The target was a helicase from Micrococcales, possibly a single domain of it.

Target sequence: MTAVGGSGARDEPSPAGRRAPLQLRVGGASREELHTRLAKLGIQLNDGARTLLEDSCFDTRAPETLEVVQRSLQQLGLASGGTLPQITAAARAQGLAPLPPDAGPYLRLAITDQGQAPDSILSAGRAPTGAVHVHSVPLRADHDYPKGFYLRVVDGVTWLRAFRCDDEYVWPADAVLALRAPEGGGVPASSDREAVPEC

Starting nanobody binder, numbered sequentially along the chain: QVQLQESGGGLVQPGGSLRLSCAASGRTVSTYYMSWFRQAPGKEREFVAVAGGSGGRTFYADSVQGRFTVSRDDAKNTVYLQMNSLKPEDTAVYYCAIGMNWGDSTDMDYWGQGTQVTVSA

This is the structural model for those sequences.
């Protein structure tokens, strides 16, 4: 029995991570402006995040509004964990998609209430406590280039980080991903799939 | 709590070989990425090599590709770095680290104390 107390007024399920969908405006800022906004809020970057932000993709995307949800692998039906390709397939089966490559910084700036993880160094075989991985279209195919961003607060310090990962690593079932949800209950905009903006 | 203990460092002539070991204790670490980093004096700590979990992939920094080989013995909870064709620029303290990710030192969950490798005539 996985009982959460009654469903409430909405029919939407309660996710293990963030519960409500977030409308997120992505794009429209230059890399310099993104760095300025992040720095003003004291948000730290690891080397992978700095590498991702060197790509001109961040300068060239027109603003768009996206609906972002958070799901654990268990909520995606991956109760024993899964690889990135398995995660992508499981999300697609539920109508969810990767976020665009530039979403991470905007999501970091929008999420101000992330729980901190002072003991996250003991994350053996589990996702770091409180981490949210931004499941996005990779900028490059090679595995030694950062795959995407993840968000974390450690001992009061807010981080925008990036991670590297191959297609064979098995993510733990309690890992939490940010994913793109369809807007407005499912009428497709103009095609059977959302066009992926070129960078 | 996991503890990592490196061994096998030392002084070697250019063109020589060394084999580093990193034994983990406290917990089984077979599900982690196990990585080697190095830090030369006055430089930032840099990624060298990583071994994924059992049957997983290995990756290498460009500067060591073809000369270094990383391997794991999960029964001994140990990762190895075989270093061949050593060059003076390989001189550094070598660190073992484990984590869920690889390539960036801020992603590591546990670090060893390091072992010195010196390559000089």
């Amino acid at each position: 029995m996985t009982a959460v107390g009654g469903s409430g007024a909405r029919d939407e399920p309660s996710p293990a991570g963030r519960r409500a969908p977030l409308q997120l405006r992505v794009g429209g800022a230059s890399r310099e402006e993104l760095h300025t906004r992040l720095a003003k809020l004291g948000i730290q970057l690891n080397d992978g995040a700095r590498t991702l932000l060197e790509d001109s993709c961040f300068d060239t995307r027109a603003p768009e509004t996206l609906e972002v949800v958070q799901r654990s692998l268990q909520q995606l039906g991956l109760a024993s964990g899964g690889t990135l390709p398995q995660i992508t397939a499981a999300a697609r089966a539920q109508g969810l998609a990767p976020l665009p490559p530039d979403a991470g910084p905007y999501l970091r700036l929008a999420i101000t209430d992330q729980g901190q993880a002072p003991d996250s160094i003991l994350s053996a075989g589990r996702a770091p406590t409180g981490a949210v991985h931004v499941h996005s279209v990779p900028l490059r195919a090679d595995h030694d280039y950062p795959k995407g961003f993840y968000l974390r607060v450690v001992d009061g310090v807010t981080w925008l980080r990036a991670f590297r990962c191959d297609d064979e690593y098995v993510w733990p079932a309690d890992a939490v991903l940010a994913l793109r949800a369809p807007e407005g209950g499912g009428v497709p905009a103009s095609s059977d799939r959302e066009a992926v903006p070129e960078c | 709590q996991v503890q990592l203990q490196e061994s096998g460092g030392g002084l070697v002539q250019p063109g020589g070989s060394l084999r580093l070991s990193c034994a983990a204790s406290g917990r089984t670490v077979s599900t982690y990425y196990m990585s080697w980093f190095r830090q030369a004096p006055g430089k930032e700590r840099e990624f060298v090599a990583v071994a994924g979990g059992s049957g997983g992939r290995t990756f290498y920094a460009d500067s060591v590709q073809g000369r270094f080989t990383v391997s794991r013995d999960d029964a001994k909870n140990t990762v190895y770095l075989q270093m061949n064709s050593l060059k003076p620029e390989d001189t550094a303290v070598y660190y073992c680290a484990i984590g869920m990710n690889w390539g960036d030192s801020t992603d590591m969950d546990y670090w060893g104390q390091g072992t010195q490798v010196t390559v000089s005539a």

All complexes were modeled, so structures and binding outcomes alike are predictions rather than measurements.

## Step 1: positions 33 and 102

The binder received asparagine in place of Tyr33 (CDR1) and tyrosine in place of Trp102 (CDR3). Tyr33 had hydrogen-bonded to target Asp166 and rested against Tyr169, while Trp102 lay against target Asp144 and Arg164.

Predicted binding was much weaker, and the starting design remained the parent sequence. No reliable complex emerged. Both side chains had shrunk, so either may have left a gap.

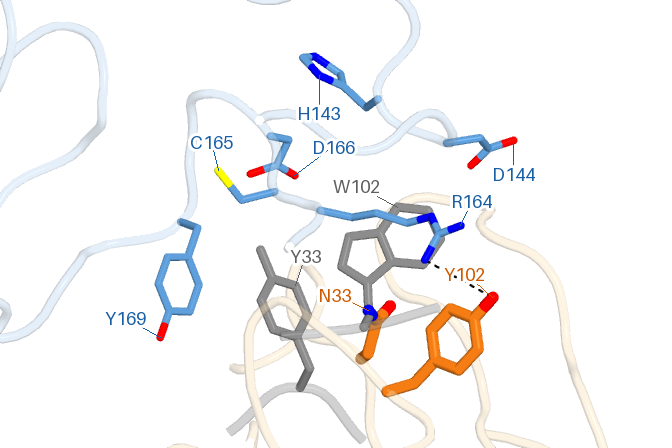
Tyrosine in place of Trp102 and asparagine in place of Tyr33, with old side chains gray, new ones orange, and target residues including Arg164, Asp166 and Tyr169 blue. In every panel, a dashed line is a polar contact in that particular model; the text follows the consensus of the predictions, so the two can differ.

## Step 2: positions 32 and 100

This step put aspartate in place of Tyr32 (CDR1) and tryptophan in place of Met100 (CDR3). Tyr32 had only grazed target Ser123 and Gly125, whereas Met100 sat against Ala127, Pro128, Tyr169, Trp171 and Pro172.

The calculation favored the pair, and it became the parent sequence. Trp100 kept most of methionine's neighbors and also reached target Leu122, His133, Tyr150 and Phe163, while Asp32 stayed peripheral. The broad indole ring probably filled this largely aromatic pocket better, although neither mutation was tested alone.

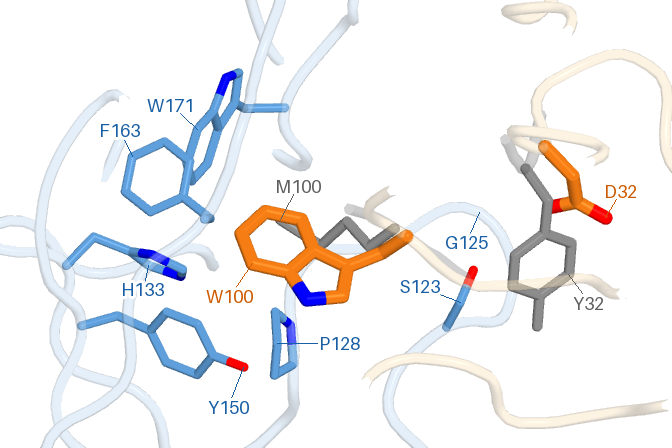
Tryptophan in place of Met100 and aspartate in place of Tyr32, with target residues including His133, Tyr150, Phe163 and Trp171.

## Step 3: positions 54 and 110

Aspartate went in place of both Ser54 (CDR2) and Tyr110 (CDR3). Ser54 had no persistent contact, and Tyr110 only brushed target Ile121.

The variant was predicted to bind more tightly, and both mutations were carried forward. Asp54 made no lasting contact and Asp110 just reached target Ser123, which did little to explain the gain. Elsewhere, binder Tyr33 and the backbone of Arg57 added hydrogen bonds with target Asp166, so the benefit may have been indirect.

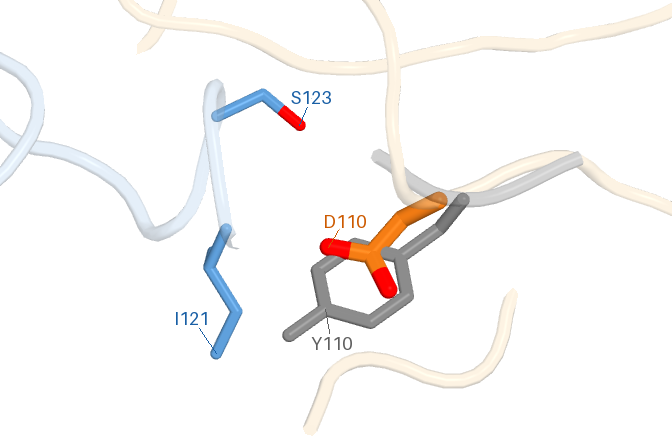
Aspartate in place of Tyr110, with target Ile121 and Ser123.

## Step 4: positions 56 and 103

The mutations were glutamate in place of Gly56 (CDR2) and tryptophan in place of Gly103 (CDR3). Gly56 had skimmed target Asp166 and Glu168, and Gly103 had skimmed Arg164.

By the model, this variant was far less likely to bind, and it was dropped. It had no dependable placement on the target. Glutamate may have been repelled by the nearby acids, or the loops may have needed glycine's small size and flexibility.

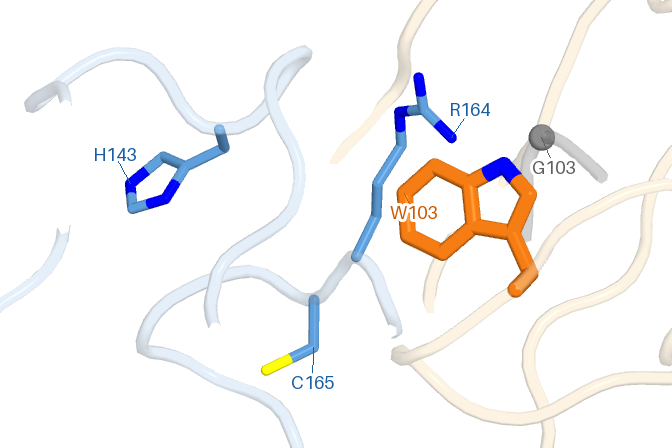
Tryptophan in place of Gly103, laid onto the parent's pose, with target His143, Arg164 and Cys165.

## Step 5: positions 100 and 102

Tyrosine was tried in place of both Trp100 and Trp102. Trp100 had filled the aromatic pocket and hydrogen-bonded to the backbone of target Leu122. Trp102 had lain against target His143, Asp144 and Arg164.

The pair was predicted to diminish binding sharply and was not kept. Tyr100 hydrogen-bonded to target His133 but no longer reached Tyr150, Phe163, Tyr169 or Trp171. Tyr102 left His143 and Asp144 for Cys165 and the Asp166 backbone. The new polar contacts apparently could not make up for the lost tryptophans.

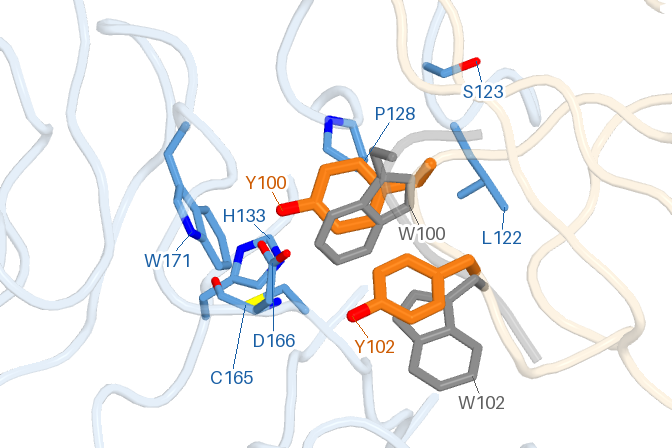
Tyrosine in place of Trp100 and Trp102, with target residues including Leu122, His133, Asp166 and Trp171.

## Step 6: positions 31 and 107

Here the binder carried tyrosine in place of Thr31 (CDR1) and asparagine in place of Asp107 (CDR3). Thr31 had lightly touched target Tyr169. Asp107 had hydrogen-bonded to target Asn46 and formed a salt bridge with Arg161.

Predicted binding was weaker, so the parent sequence stood. Tyr31 found no stable partner, and Asn107 bonded instead to target Tyr150 and the Ala162 backbone. A neutral amide cannot form a salt bridge, which may explain the decline, though the binder also lost some contacts with target Asp166.

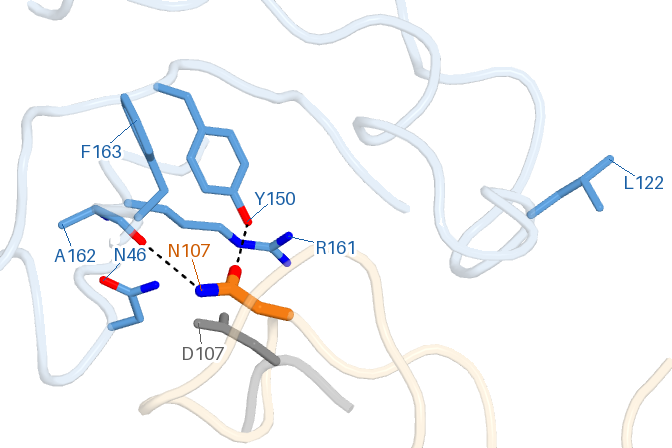
Asparagine in place of Asp107, with target residues including Asn46, Tyr150, Arg161 and Ala162.

## Step 7: positions 59 and 106

This variant had glutamine in place of Phe59 (CDR2) and isoleucine in place of Thr106 (CDR3). Phe59 had rested on target His143, Asp144 and Asp166, while Thr106 made glancing contact with Asn46, Leu122 and Arg161.

The calculation disfavored it, and it was set aside. Gln59 retained only Asp144, and Ile106 pressed against target Asn46 and Trp159. Binder Asp107 lost its salt bridge, and Trp100 its bond to target Leu122. Either the missing ring or crowding within CDR3 could have been responsible.

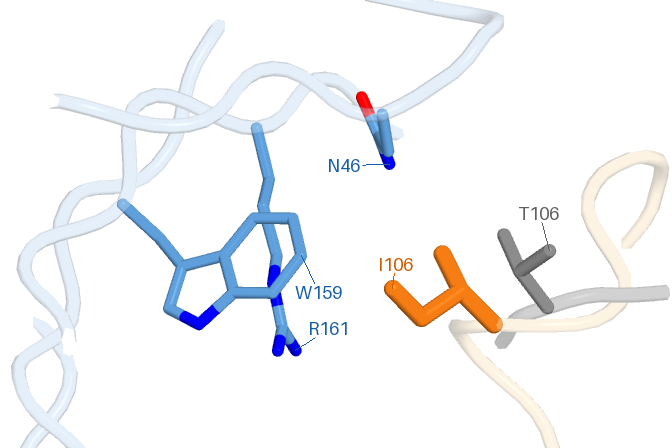
Isoleucine in place of Thr106, with target Asn46, Trp159 and Arg161.

## Step 8: positions 31 and 106

Aspartate was introduced in place of Thr31, and serine in place of Thr106. Both threonines had been marginal, the first near target Tyr169 and the second near Asn46, Leu122 and Arg161.

These mutations were predicted to boost binding and joined the parent sequence. Asp31 stayed marginal, but Ser106 hydrogen-bonded to Asp47, in a target helix. Binder Asp104 traded its bond to the Asp47 backbone for a salt bridge with target Arg164. Removing threonine's methyl group may have let the loop settle, although Asp31 could also have contributed.

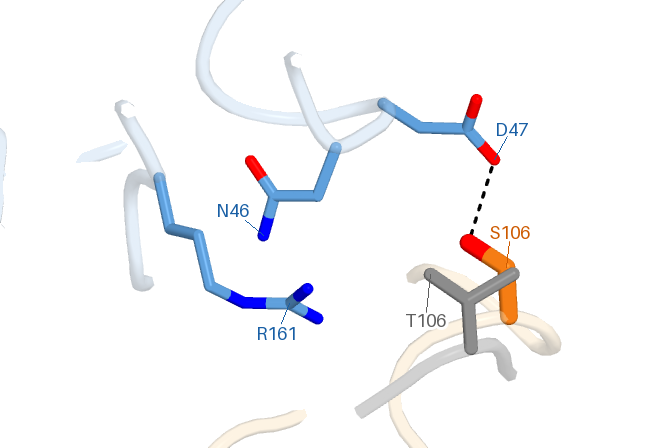
Serine in place of Thr106, with target Asn46, Asp47 and Arg161.

## Step 9: positions 33 and 59

The step combined valine in place of Tyr33 with glycine in place of Phe59. Tyr33 had bonded to the side chain and backbone of target Asp166 and leaned on Tyr169. Phe59 had covered target His143 and Asp144.

Far weaker binding was predicted, and neither mutation was retained. The model could not place the binder with confidence. Removing both rings probably stripped too much surface from this side of the interface.

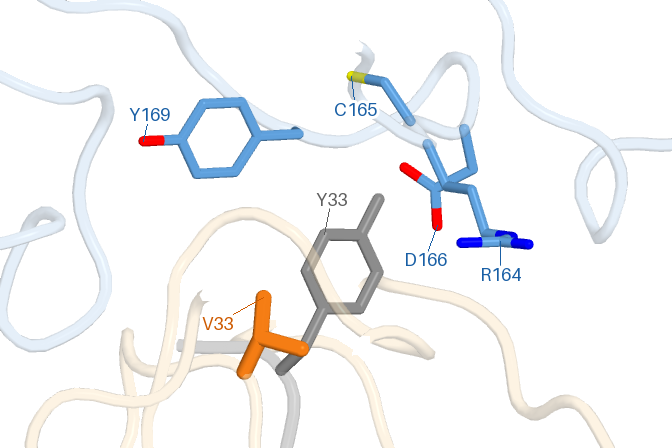
Valine in place of Tyr33, with target Arg164, Cys165, Asp166 and Tyr169.

## Step 10: positions 56 and 104

The binder took arginine in place of Gly56 and asparagine in place of Asp104 (CDR3). Gly56 had lain at the edge of target Asp166 and Glu168. Asp104 had paired with target Arg164 while sitting against the like-charged Asp47.

The variant was strongly disfavored by the calculation and discarded. Arg56 formed no lasting contact despite the nearby acids. Asn104 hydrogen-bonded to target Arg164 and the backbones of Gly48 and Ala162, but the salt bridge was gone, and binder Tyr33 lost hold of target Asp166. These losses seemingly outweighed any relief of charge repulsion.

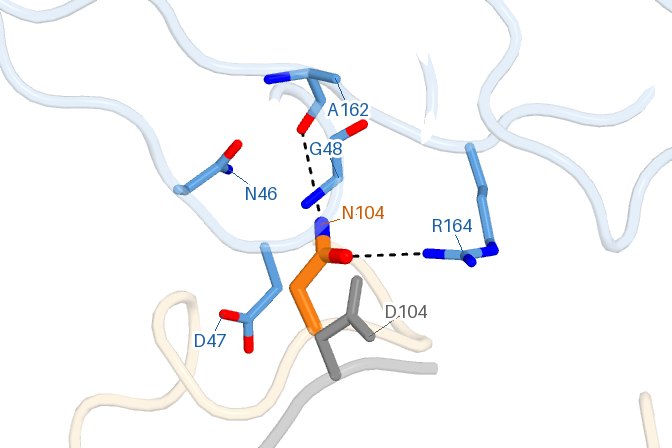
Asparagine in place of Asp104, with target residues including Asp47, Gly48, Ala162 and Arg164.

## Step 11: positions 102 and 106

Threonine went in place of Trp102, and phenylalanine in place of Ser106. Trp102 had spanned target His143, Asp144 and Arg164, and Ser106 had bonded to Asp47.

The model rated binding much less likely, leaving the parent sequence unchanged. No convincing pose was found. Threonine could hardly cover the same surface as tryptophan, and phenylalanine put bulk where a small hydroxyl had been, so either may have been costly.

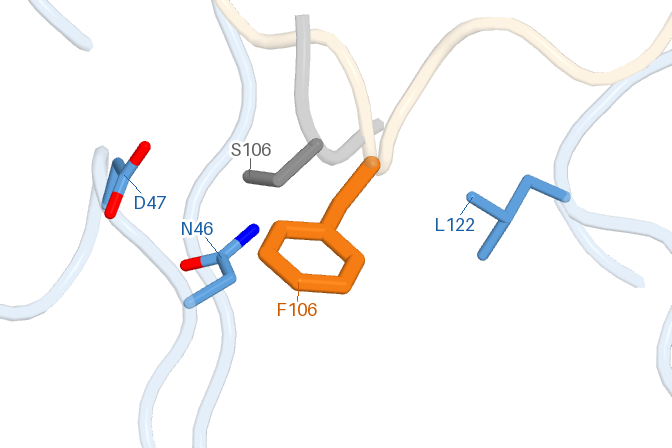
Phenylalanine in place of Ser106, with target Asn46, Asp47 and Leu122.

## Step 12: positions 33 and 98

This step tested lysine in place of Tyr33 and leucine in place of Ile98 (CDR3). Tyr33 had engaged target Asp166 and Tyr169, while Ile98 only grazed Ser123.

The variant was predicted to bind more weakly and was not adopted. Lys33 formed a salt bridge with Asp166 but gave up tyrosine's packing and backbone bond. Leu98 remained peripheral, and binder Trp100 lost target His133 and Tyr150. Charge pairing appeared to be an incomplete substitute for a ring bearing a hydroxyl.

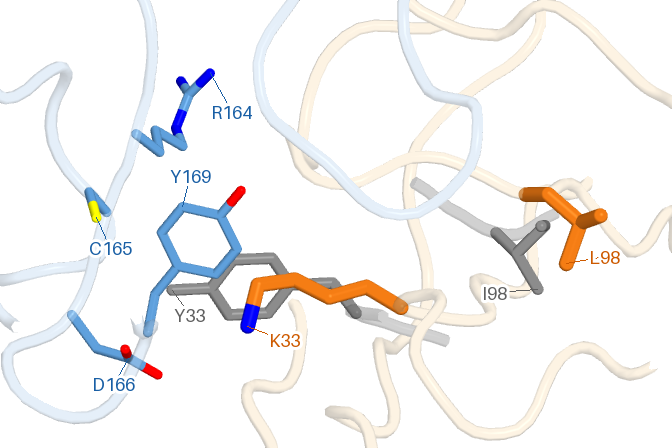
Lysine in place of Tyr33 and leucine in place of Ile98, with target Arg164, Cys165, Asp166 and Tyr169.

## Step 13: positions 104 and 107

The mutations were glutamate in place of Asp104 and glycine in place of Asp107. These aspartates had formed salt bridges with target Arg164 and Arg161, respectively, and Asp107 also bonded to Asn46.

Predicted binding became much weaker, and the parent sequence was kept. Glu104 bonded to target Asn46 and the backbones of Asp47 and Gly48, remaining near Asp47's negative charge, while Gly107 made only faint contacts. The loss of both salt bridges was the likely cause.

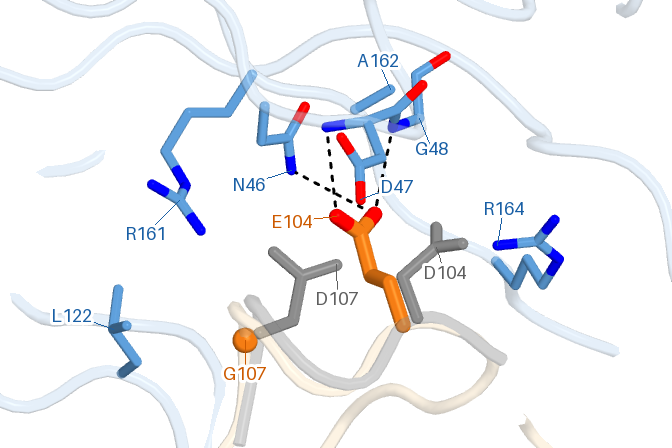
Glutamate in place of Asp104 and glycine in place of Asp107, with target residues including Asn46, Asp47, Arg161 and Arg164.

## Step 14: positions 100 and 106

Lysine was put in place of Trp100, and threonine in place of Ser106. Trp100 had nestled among target Pro128, His133, Tyr150, Phe163 and their neighbors, and Ser106 had bonded to Asp47.

The calculation heavily disfavored the pair, which was dropped. The binder had no trustworthy pose. Threonine had been compatible with earlier parent sequences, so the likelier cause was a flexible, charged lysine in a mostly nonpolar pocket.

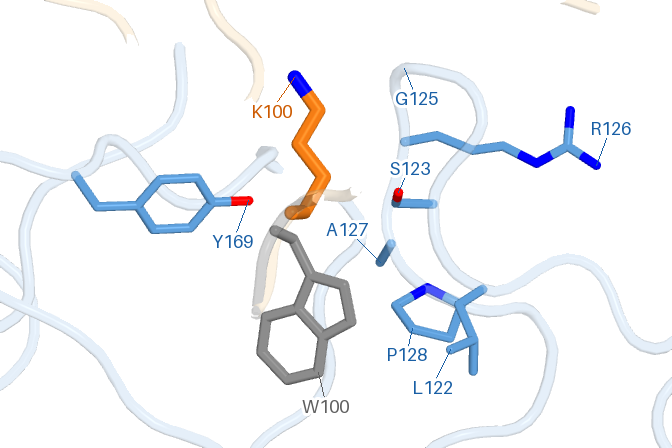
Lysine in place of Trp100, with target residues including Leu122, Arg126, Pro128 and Tyr169.

## Step 15: positions 100 and 102

This variant carried phenylalanine in place of Trp100 and tyrosine in place of Trp102. The first tryptophan had occupied the pocket and bonded to the backbone of target Leu122. The second had covered target His143, Asp144 and Arg164.

It was predicted to bind far more weakly and was not carried forward. Phe100 touched the same pocket residues but, lacking the indole NH, lost the Leu122 bond. Tyr102 bonded to the His143 backbone and left Asp144. Binder Asp104 also lost its salt bridge, and Ser106 its hydrogen bond. Aromatic character alone seemed insufficient at one or both positions.

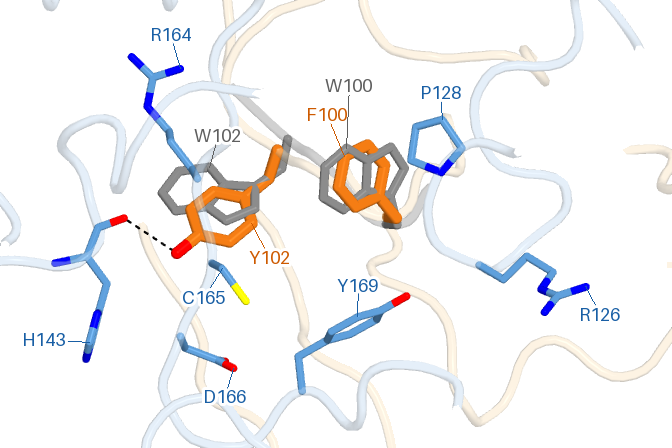
Phenylalanine in place of Trp100 and tyrosine in place of Trp102, with target residues including Pro128, His143, Arg164 and Tyr169.

## Step 16: positions 107 and 109

CDR3 received tyrosine in place of Asp107 and glutamine in place of Asp109. Asp107 had held target Asn46 and Arg161. Asp109 had lain against target Ile121 and Leu122, hydrogen-bonding to the Leu122 backbone and to Ser123.

The mutations were predicted to diminish binding greatly, and the parent sequence stood. No well-defined complex resulted. Short carboxylates probably suited these polar sites better than longer, neutral side chains.

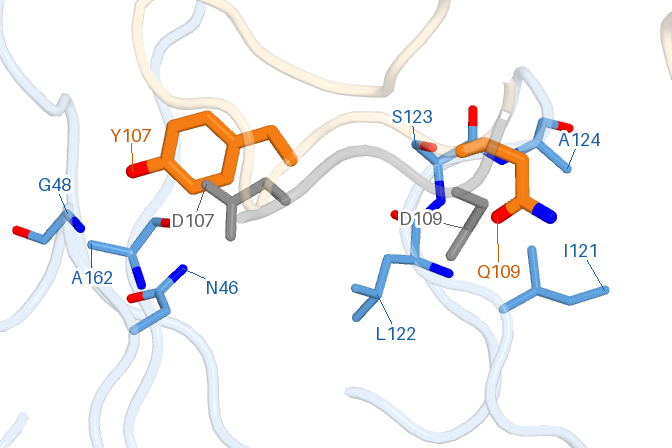
Glutamine in place of Asp109 and tyrosine in place of Asp107, laid onto the parent's pose, with target residues including Asn46, Ile121, Leu122 and Ser123.

## Step 17: positions 32 and 100

The binder was given tyrosine in place of Asp32 and proline in place of Trp100. Asp32 had brushed the target loop from Ser123 to Gly125, and Trp100 had filled the aromatic pocket.

By the model, the variant was far less likely to bind, and it was not kept. Its position on the target was unresolved. The starting design had accommodated Tyr32, which pointed to proline, a small residue that would leave the pocket largely empty and constrain the CDR3 backbone.

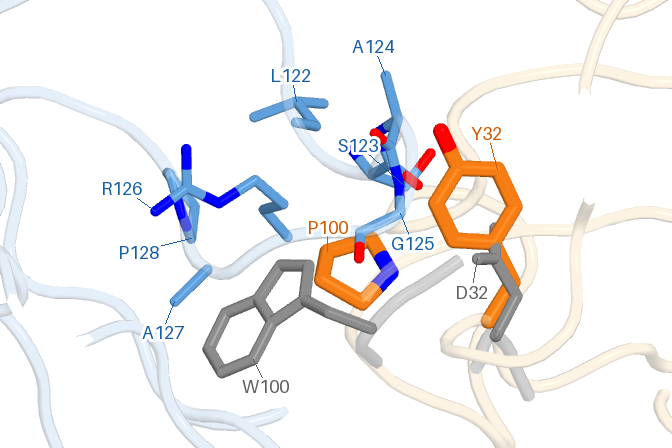
Proline in place of Trp100 and tyrosine in place of Asp32, laid onto the parent's pose, with target residues from Leu122 to Pro128.

## The resulting design

The best design came from step 8, with a confidently modeled interface and much stronger predicted binding than the start. It had aspartate in place of Thr31, Tyr32, Ser54 and Tyr110, tryptophan in place of Met100, and serine in place of Thr106.

Final sequence: QVQLQESGGGLVQPGGSLRLSCAASGRTVSDDYMSWFRQAPGKEREFVAVAGGDGGRTFYADSVQGRFTVSRDDAKNTVYLQMNSLKPEDTAVYYCAIGWNWGDSSDMDDWGQGTQVTVSA

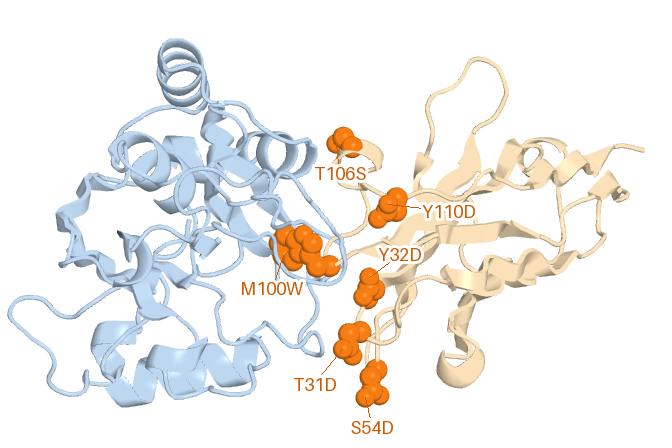
The whole final complex, with the target pale blue, the binder pale orange, and side chains that differ from the start as orange spheres.

## What the predictions favored

Because mutations came in pairs, preferences at single positions were inferences. The predictions favored tryptophan at binder position 100, filling the target pocket lined by Pro128, His133, Tyr150, Phe163, Tyr169 and Trp171 and bonding to the Leu122 backbone. They also favored broad rings at binder positions 102 (tryptophan) and 59 (phenylalanine) against target His143 and Asp144, and tyrosine at 33 to hold target Asp166. Binder Arg57, never varied, paired with target Glu168.

The polar part of CDR3 fared best with short side chains: Asp104 and Asp107 for target Arg164 and Arg161, Ser106 for target Asp47, and Asp109 for the target loop around Ser123. Aspartates were accepted at peripheral binder positions 31, 32, 54 and 110, with no clear role at the interface.

The calculation disfavored variants that shrank or removed the interface rings, replaced the CDR3 aspartates, or added bulk at binder positions 56, 103 or 106, even when new hydrogen bonds formed.